# Editing a nanobody against a Kribbella tetracyclin repressor-like protein

The target is the tetracyclin repressor-like C-terminal domain-containing protein from Kribbella.

Target sequence: MTPDHPTDQNAVRNLDSPRQLADWAQTLVAHHKRQLASPAPSPRPAGIDDSSSASLHRTWDDLSAGFVSLQHKNLLVDGADPAVLATAFMAALQGGYLLSAIARHTGPLEIAVEMALRQVARSLTDEPPRPHDRSHR

Starting nanobody, numbered sequentially along the chain: QVQLVESGGGLVQPGGRLRLSCAASGFTSDIIKMQWYRQSPGTERELVAAIMMFVTLTDYGDSVKGRFTISRDNAKTTVYLEMNSLKPEDTATYYCSARVGRERYWGRGTQVTVSS

Computed backbone of the complex, before any changes:
């Protein structure tokens, strides 16, 4: 499920840091929590993500672009593949939404987001402390 | 103006406890990771603990694992080091470090002395 808010999708397409990805993912959790807390007297079905496969593809593409942006900023280790990271992150989100819908609370989504962010953290370069030496290097 | 300010150092007896704080201010870009390092005279700085700022992930040096705990206050961009079961070998200057993008910033350090 992707958020309907227009600014949410732009937030991950051009990432300057993994913090922006984490903040975006937390907006998804907060939004889903409000959906689940709503006493759904409305005739519209809530939260059916399958009704918009174009929206799923757009989110997947935005995540891919976001990880490419982090790669271009030299924040990812050399072996990291932005497409793989985006696919794993998207899969975690969809699984988290599905299980949260079944459980009727956001715990599964929160777990999925946390684990996806840990995988991103392990793909970040841990180097370097820049040498204190000047341009000689 | 970016700044890392450590506090909470001091003199403590063996077996004692201290809590160090590191407040980050003036950073315009997101801090990815914060760390504590320590250095005794005549030695290299060694990593004590690290915490990611966007996800719950921590790491510790082998010599402090189980005795020290790193934590953070999301609201204040402040990182803490709870130091328990202190030993004379823990005597050092403790430095806070922040990673922003590929850059690393350092605080001035705070002295911890464990002595009878």
């Amino acid at each position: 499920m992707t958020p309907d808010h227009p600014t949410d999708q732009n937030a991950v397409r051009n990432l300057d840091s993994p913090r922006q990805l984490a903040d975006w993912a937390q907006t998804l959790v907060a939004h889903h929590k409000r959906q689940l807390a709503s006493p759904a007297p409305s005739p519209r079905p809530a939260g059916i993500d399958d009704s918009s496969s174009a929206s799923l593809h757009r989110t997947w593409d935005d995540l891919s672009a976001g990880f490419v942006s982090l790669q271009h900023k030299n924040l990812l280790v050399d072996g990291a593949d932005p497409a793989v990271l985006a696919t794993a992150f998207m899969a975690a989100l969809q699984g988290g939404y599905l299980l949260s819908a079944i459980a009727r609370h956001t715990g599964p989504l929160e777990i999925a987001v946390e684990m996806a962010l840990r995988q991103v953290a392990r793909s970040l370069t841990d180097e370097p402390p820049r040498p204190h030496d000047r341009s000689h290097r | 103006q970016v700044q890392l300010v450590e506090s909470g150092g001091g003199l403590v007896q063996p077996g004692g406890r201290l809590r160090l704080s590191c407040a980050a201010s003036g950073f315009t870009s997101d801090i990815i990771k914060m760390q504590w390092y320590r250095q005794s005279p005549g030695t290299e700085r060694e990593l004590v603990a690290a915490i990611m700022m966007f996800v719950t992930l921590t790491d510790y040096g082998d010599s402090v694992k189980g005795r020290f705990t790193i934590s953070r206050d999301n609201a204040k961009t402040t990182v803490y080091l709870e130091m328990n079961s202190l030993k004379p070998e823990d005597t050092a200057t403790y430095y806070c470090s922040a990673r922003v993008g590929r850059e690393r910033y350092w605080g001035r350090g705070t002295q911890v002395t464990v002595s009878s």

All structures and binding outcomes here are computed predictions, and none has been measured.

## CDR1 and CDR2

The first design carries S29D/T58N, and predicted binding is improved. Neither binder position, 29 in CDR1 or 58 in CDR2, holds a lasting contact with the target before or after, so the contacts don't explain the gain and neither edit can be credited alone. This design becomes the incumbent, the best so far, on which new edits are made and judged.

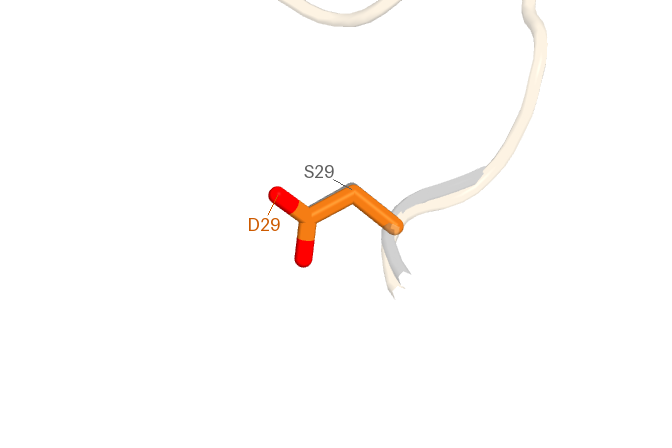
S29D, with the old side chain gray and the new one orange; target residues are blue in close-ups, but none is near enough to draw here. Only one of the repeated predictions is pictured each time, with dashes for its possible hydrogen bonds; the text counts only contacts that most of the models share.

K33R/F54E is predicted to impair binding severely. In the incumbent, Lys33 forms a salt bridge with target Asp126, while Phe54 lies against a largely nonpolar target patch made of Pro18, Arg19, Ala22, Leu117, Ala121 and Leu124. The edited binder cannot be placed reliably. A carboxylate on that patch is a likely cause, although Arg33 may contribute. Both edits are dropped.

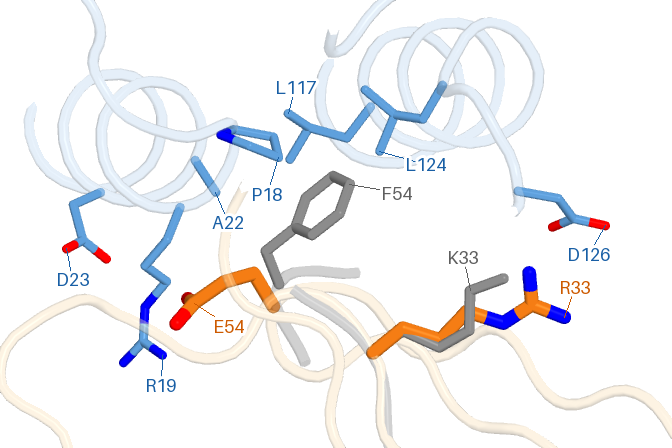
K33R/F54E laid onto the earlier design's pose, near target Pro18, Arg19, Ala22, Leu117, Leu124 and Asp126.

With I32P in CDR1, predicted binding is greatly reduced. Proline touches target Pro18 just as isoleucine does, but the binder shifts and its Arg99 loses a hydrogen bond to the backbone of target Thr125. Proline restricts the backbone and lacks an amide hydrogen, so it may reshape the loop even while preserving the local contact. Ile32 stays.

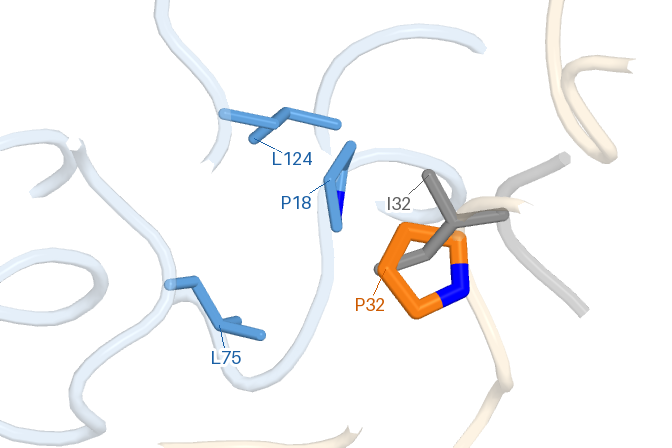
I32P beside target Pro18, Leu75 and Leu124.

## CDR3 and the target's C-terminal tail

R104Y is predicted to improve binding. The binder's Arg104 only grazes target Asp126, Glu127 and Arg130. Tyr104 hydrogen-bonds to Asp126 and the backbone of Glu127, rests against target Pro129, and bonds through its own backbone to target Arg134. An aromatic ring with a polar tip plausibly suits this mix of prolines and acidic residues.

Elsewhere, binder Arg45 gains contact with target Pro131, and binder Arg102 picks up a salt bridge to Glu127 and a hydrogen bond to the backbone of target Asn74. Binder Arg99 gives up its packing against target Thr125. Tyr104 joins the incumbent.

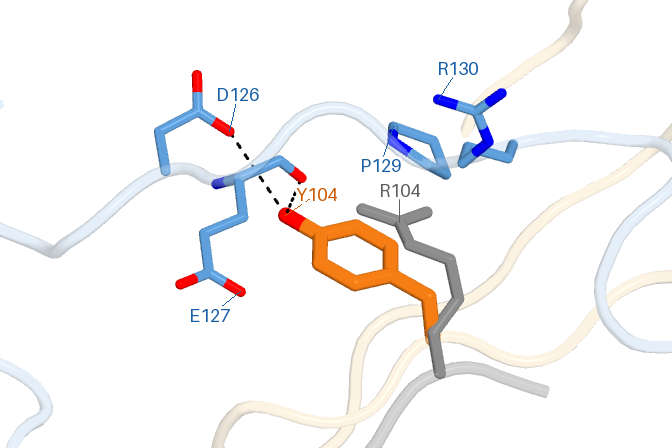
R104Y with target Asp126, Glu127, Pro129 and Arg130.

## CDR2 and the helix from Glu114 to Arg122

Next is V55K, for which predicted binding is sharply reduced. Binder Val55 nestles against target Glu114, Leu117 and Arg118, whereas the lysine design has no dependable binding mode. Glu114 might look like a partner for lysine, but the long, charged side chain probably fits poorly beside a leucine and an arginine. Val55 is retained.

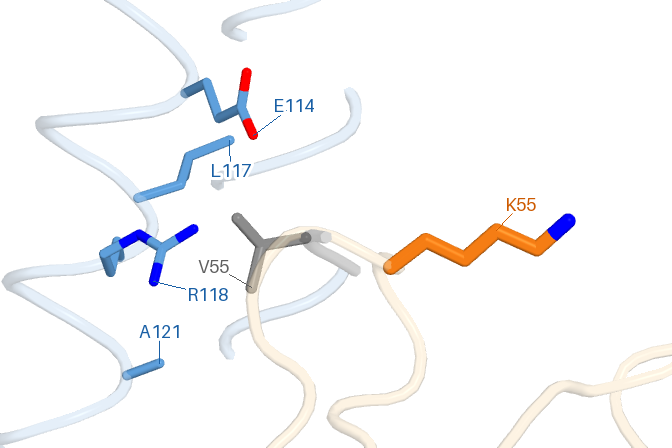
V55K among target Glu114, Leu117, Arg118 and Ala121.

For M52Y, predicted binding is improved. Tyrosine sits against target Ala121, as methionine does, and the new contact appears nearby: a salt bridge from binder Asp59 to target Arg122. The stiffer ring may settle CDR2 in a position that lets those charges pair. The incumbent now includes Tyr52.

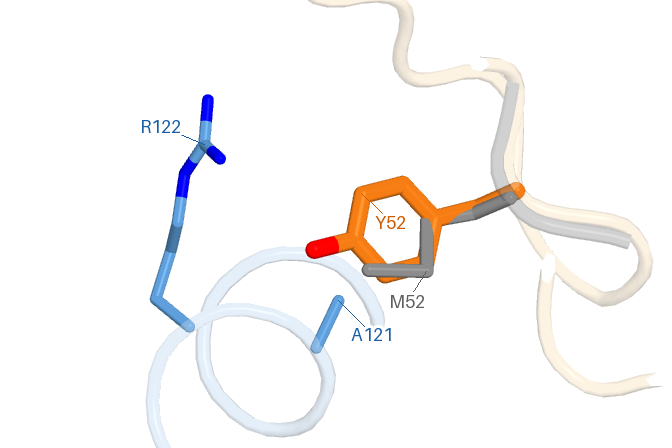
M52Y next to target Ala121 and Arg122.

V55I is predicted to impair binding. In this incumbent Val55 touches target Leu117 and Arg118, and isoleucine keeps both while also reaching Glu114. In the binder's framework, however, Arg45 loses touch with target Pro129 and Tyr95 with target Pro131. The extra bulk at the helix may disturb how the binder meets the tail. The edit is discarded.

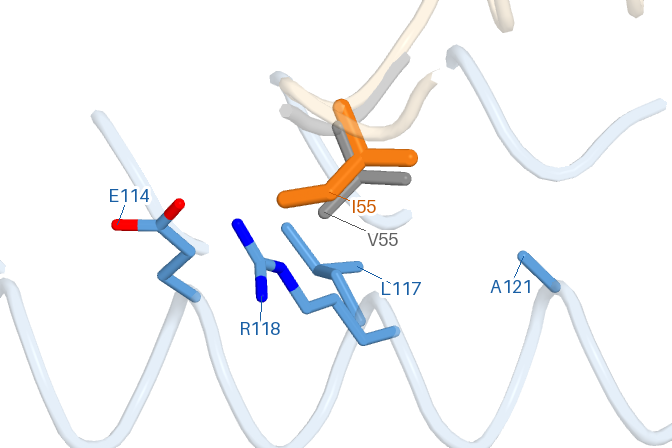
V55I with target Glu114, Leu117, Arg118 and Ala121.

## Both sides of the interface, helices and tail

With V55Y/Y105V, predicted binding is heavily reduced. The incumbent has Val55 against target Leu117 and Arg118, and Tyr105 against target His136, but the new design yields no trustworthy complex. A large ring at 55 could crowd the helix, and a small side chain at 105 could give up the histidine contact. The two effects can't be separated, and neither edit is kept.

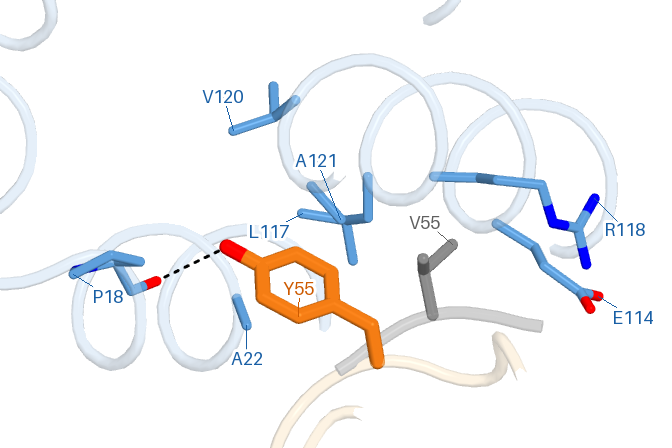
V55Y surrounded by target Pro18, Ala22, Glu114, Leu117, Arg118, Val120 and Ala121.

E103H in CDR3 leaves predicted binding essentially unchanged. Neither side chain engages the target consistently. Binder Tyr95 and Trp106 lose contact with target Pro131 and Arg130 respectively, while binder Arg45 is no longer close to the like charge of Arg130, so losses and relief may offset each other. The incumbent keeps Glu103.

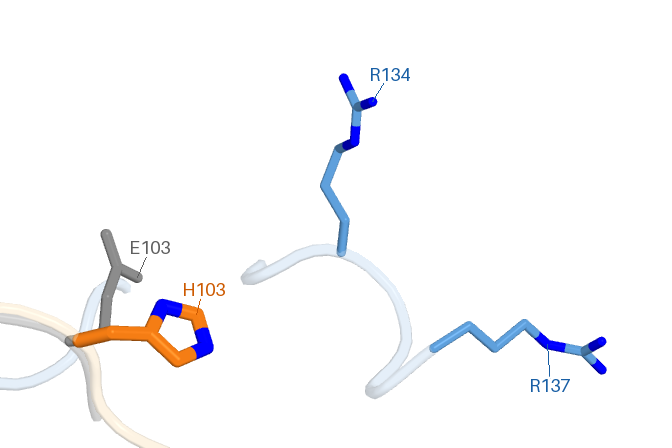
E103H with target Arg134 and Arg137.

The pair D30E/R99K is predicted to impair binding strongly. Binder Glu30 preserves the aspartate's hydrogen bond to target Ser17 and its contact with target Arg19, and even adds a salt bridge to Arg19. Binder Lys99 still hydrogen-bonds to target Thr125 but lacks arginine's bond to that residue's backbone. Binder Arg45 also loses its hydrogen bond and packing with target Pro129, though binder Tyr37 now meets target Pro128.

Both edits conserve charge, which suggests that reach and hydrogen-bond geometry matter at one or both positions. The incumbent stands.

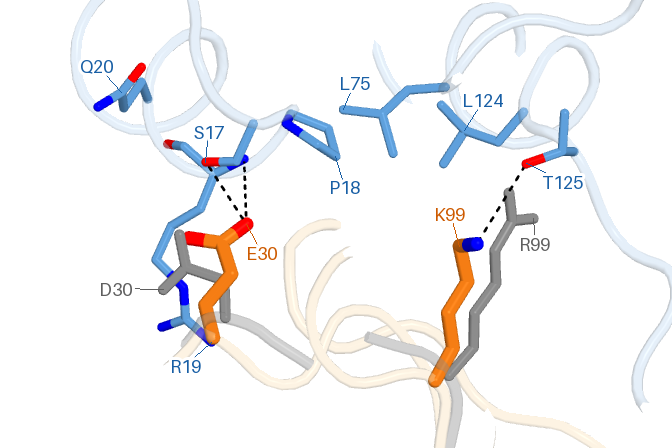
D30E/R99K with target Ser17, Pro18, Arg19, Leu75, Leu124 and Thr125.

After L57Q/D59Q, predicted binding is much reduced. Both original binder residues engage target Arg122, Leu57 by lying against it and Asp59 through the salt bridge. Gln57 only brushes target Arg118 and Ala121, and Gln59 hardly reaches target Asp126. Binder Thr56 gains packing with target Glu114, but framework contacts with the tail's prolines slip. Letting go of Arg122 is the likely cost, with each edit's share unknown. Neither carries forward.

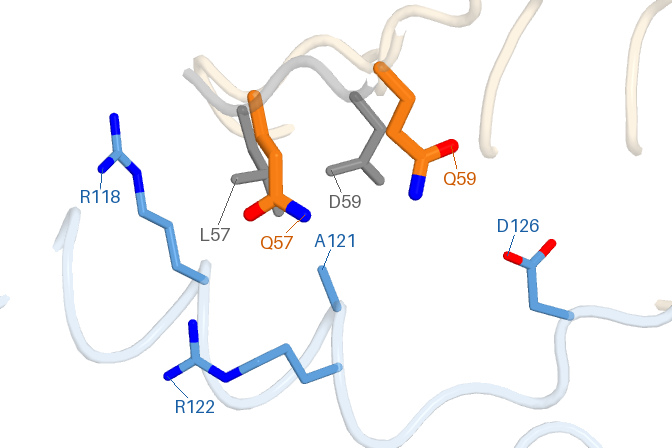
L57Q/D59Q near target Arg118, Ala121, Arg122 and Asp126.

## Around target Pro18 and Ala121

K33H/F54H comes next, and predicted binding is greatly reduced. No reliable arrangement of the complex emerges, so only the old contacts offer clues. Histidine is mostly uncharged at neutral pH, making it a doubtful substitute for Lys33 opposite target Asp126. It is also smaller and more polar than Phe54, which covers the patch around target Pro18 and Ala121. Either change could be responsible, and both are rejected.

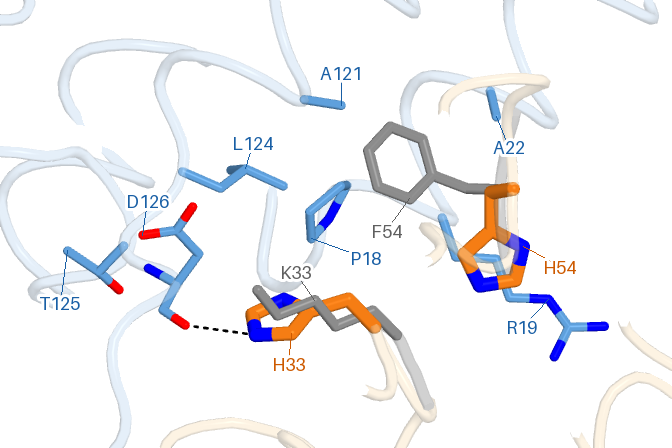
K33H/F54H with target Pro18, Arg19, Ala22, Ala121, Leu124 and Asp126.

Y52K is predicted to impair binding by a wide margin. Lysine still contacts target Ala121, binder Ile31 and Met53 gain contacts with target Arg19, and binder Thr56 adds a hydrogen bond to target Arg118. Meanwhile, binder Arg45 comes away from target Pro129 and Arg130. A positive charge may sit poorly by Ala121 and Arg122, prompting an adjustment at the tail's expense. Tyr52 remains.

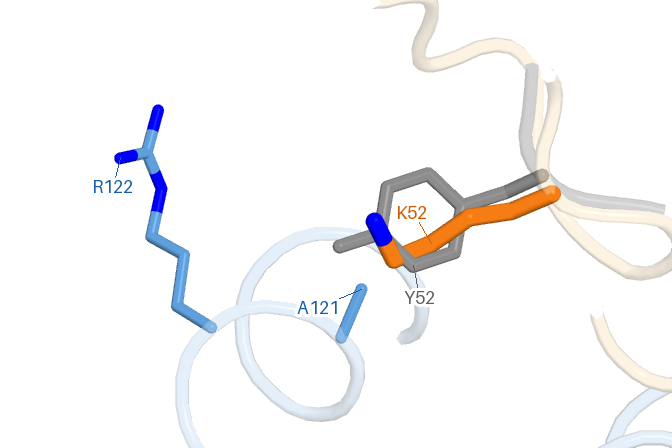
Y52K beside target Ala121 and Arg122.

With D30L, predicted binding is reduced. Binder Asp30 hydrogen-bonds to target Ser17 and lies against both Ser17 and Arg19, while leucine cannot make that bond and merely skims Arg19. The binder backbone at Thr28, Asp29 and Ile31 forms new hydrogen bonds to Arg19, apparently without making up the loss, and framework contacts with target Pro129 and Pro131 fall away. Asp30 is kept.

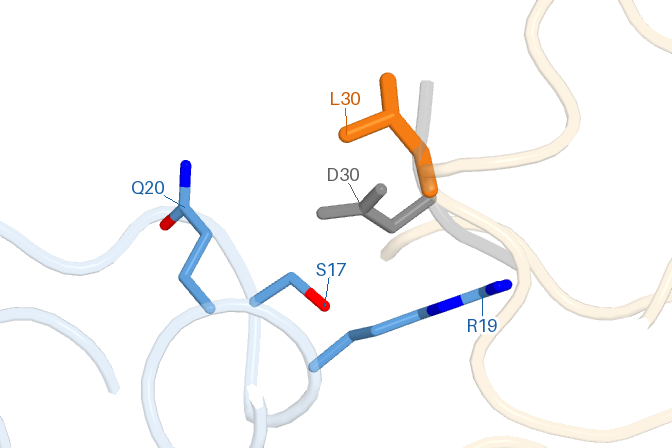
D30L near target Ser17, Arg19 and Gln20.

The Y52D design is predicted to impair binding drastically. It trades the ring against target Ala121 for a short carboxylate, and the binder's placement becomes uncertain. Since both lysine and aspartate fare badly, the sign of the charge is unlikely to be the whole story. The position seems to prefer a large, uncharged side chain, with tyrosine ahead of methionine, and the incumbent holds.

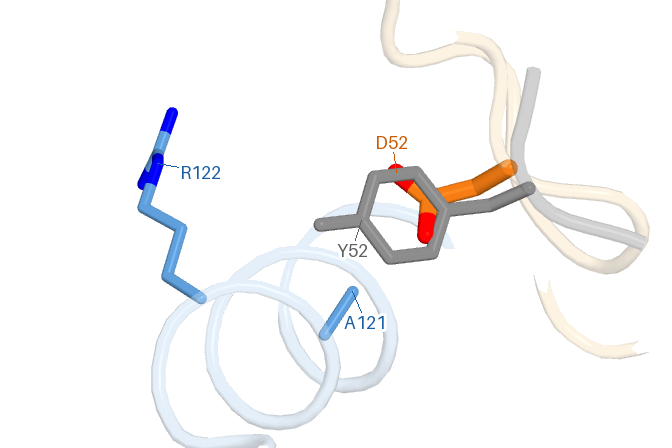
Y52D with target Ala121 and Arg122.

For I32T/V55L, predicted binding is severely reduced. Binder Ile32 normally meets target Pro18 and Val55 meets target Leu117 and Arg118, but this complex is too uncertain to read new contacts from. Threonine adds polarity at a nonpolar contact, and leucine is larger than valine, like every other replacement tried at 55. Crowding fits the pattern, though this design doesn't isolate it. Both edits are left behind.

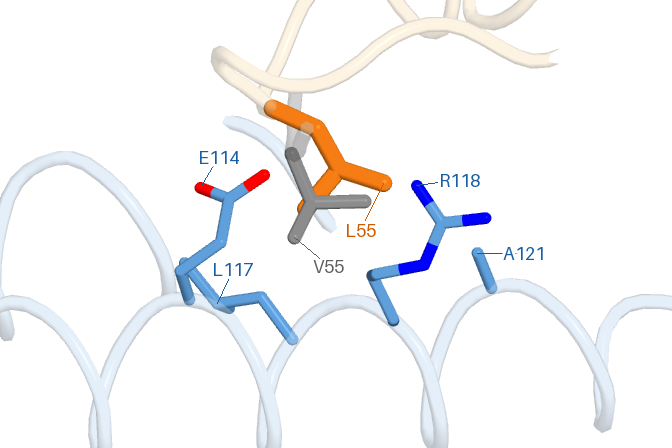
V55L among target Glu114, Leu117, Arg118 and Ala121.

I32P/R99K is predicted to impair binding greatly. Binder Pro32 maintains contact with target Pro18. Lys99 keeps a hydrogen bond to target Thr125 but exchanges the bond to its backbone for one to the backbone of target Asn74. Along the tail, binder Tyr104 and Trp106 gain contact with target Pro128, while binder Tyr37 and Arg45 lose Pro129. I32P alone already does large harm in an earlier incumbent, so this says little about Lys99. Neither edit is adopted.

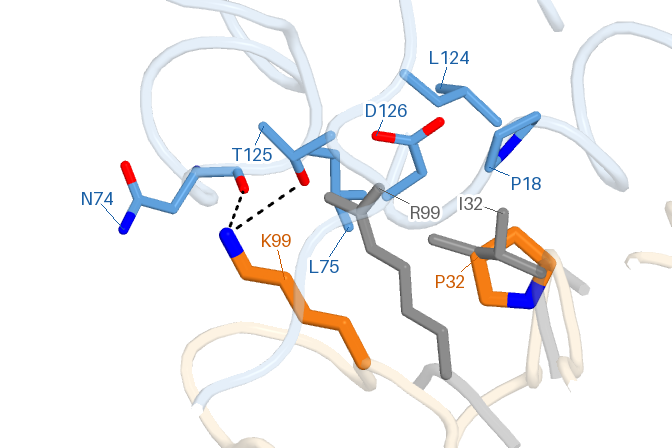
I32P/R99K with target Pro18, Asn74, Leu75, Leu124, Thr125 and Asp126.

## The interface as a whole

The best design carries S29D/M52Y/T58N/R104Y. Its predicted binding is greatly improved over the starting nanobody, and its interface is modelled with confidence.

Final sequence: QVQLVESGGGLVQPGGRLRLSCAASGFTDDIIKMQWYRQSPGTERELVAAIYMFVTLNDYGDSVKGRFTISRDNAKTTVYLEMNSLKPEDTATYYCSARVGREYYWGRGTQVTVSS

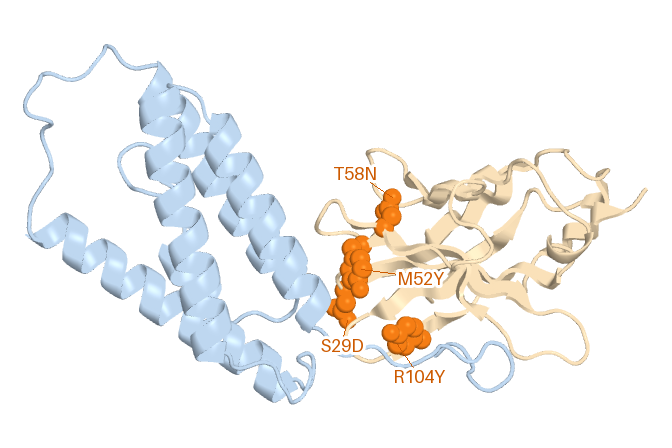
The final complex, with the target pale blue, the binder pale orange and the side chains that differ from the start as orange spheres.

Against the target's helices, the predictions favor a closely fitted, largely nonpolar binder surface: Tyr52 on Ala121, a compact Val55 on Leu117 and Arg118, Ile32 on Pro18, and Phe54 across the patch between them. Around this they favor polar partners, with binder Asp30 at target Ser17, Lys33 at Asp126, Arg99 at Thr125, and Asp59 joining the nonpolar Leu57 at Arg122. Positions 33, 54, 57, 59 and 99 are changed only in paired edits, so their individual importance is less certain.

Along the target's tail, the predictions favor an aromatic side chain that can also hydrogen-bond at binder position 104. It is supported by Arg102 pairing with target Glu127, and by framework Tyr37, Arg45, Tyr95 and Trp106 lying along target Pro129 to Pro131.

They disfavor charge at binder position 52, side chains larger than valine at 55, proline at 32, leucine in place of Asp30, and probably polar replacements for Phe54. They also tend to disfavor edits that add contacts at the helices while loosening the framework's hold on the tail, so check both regions after any change.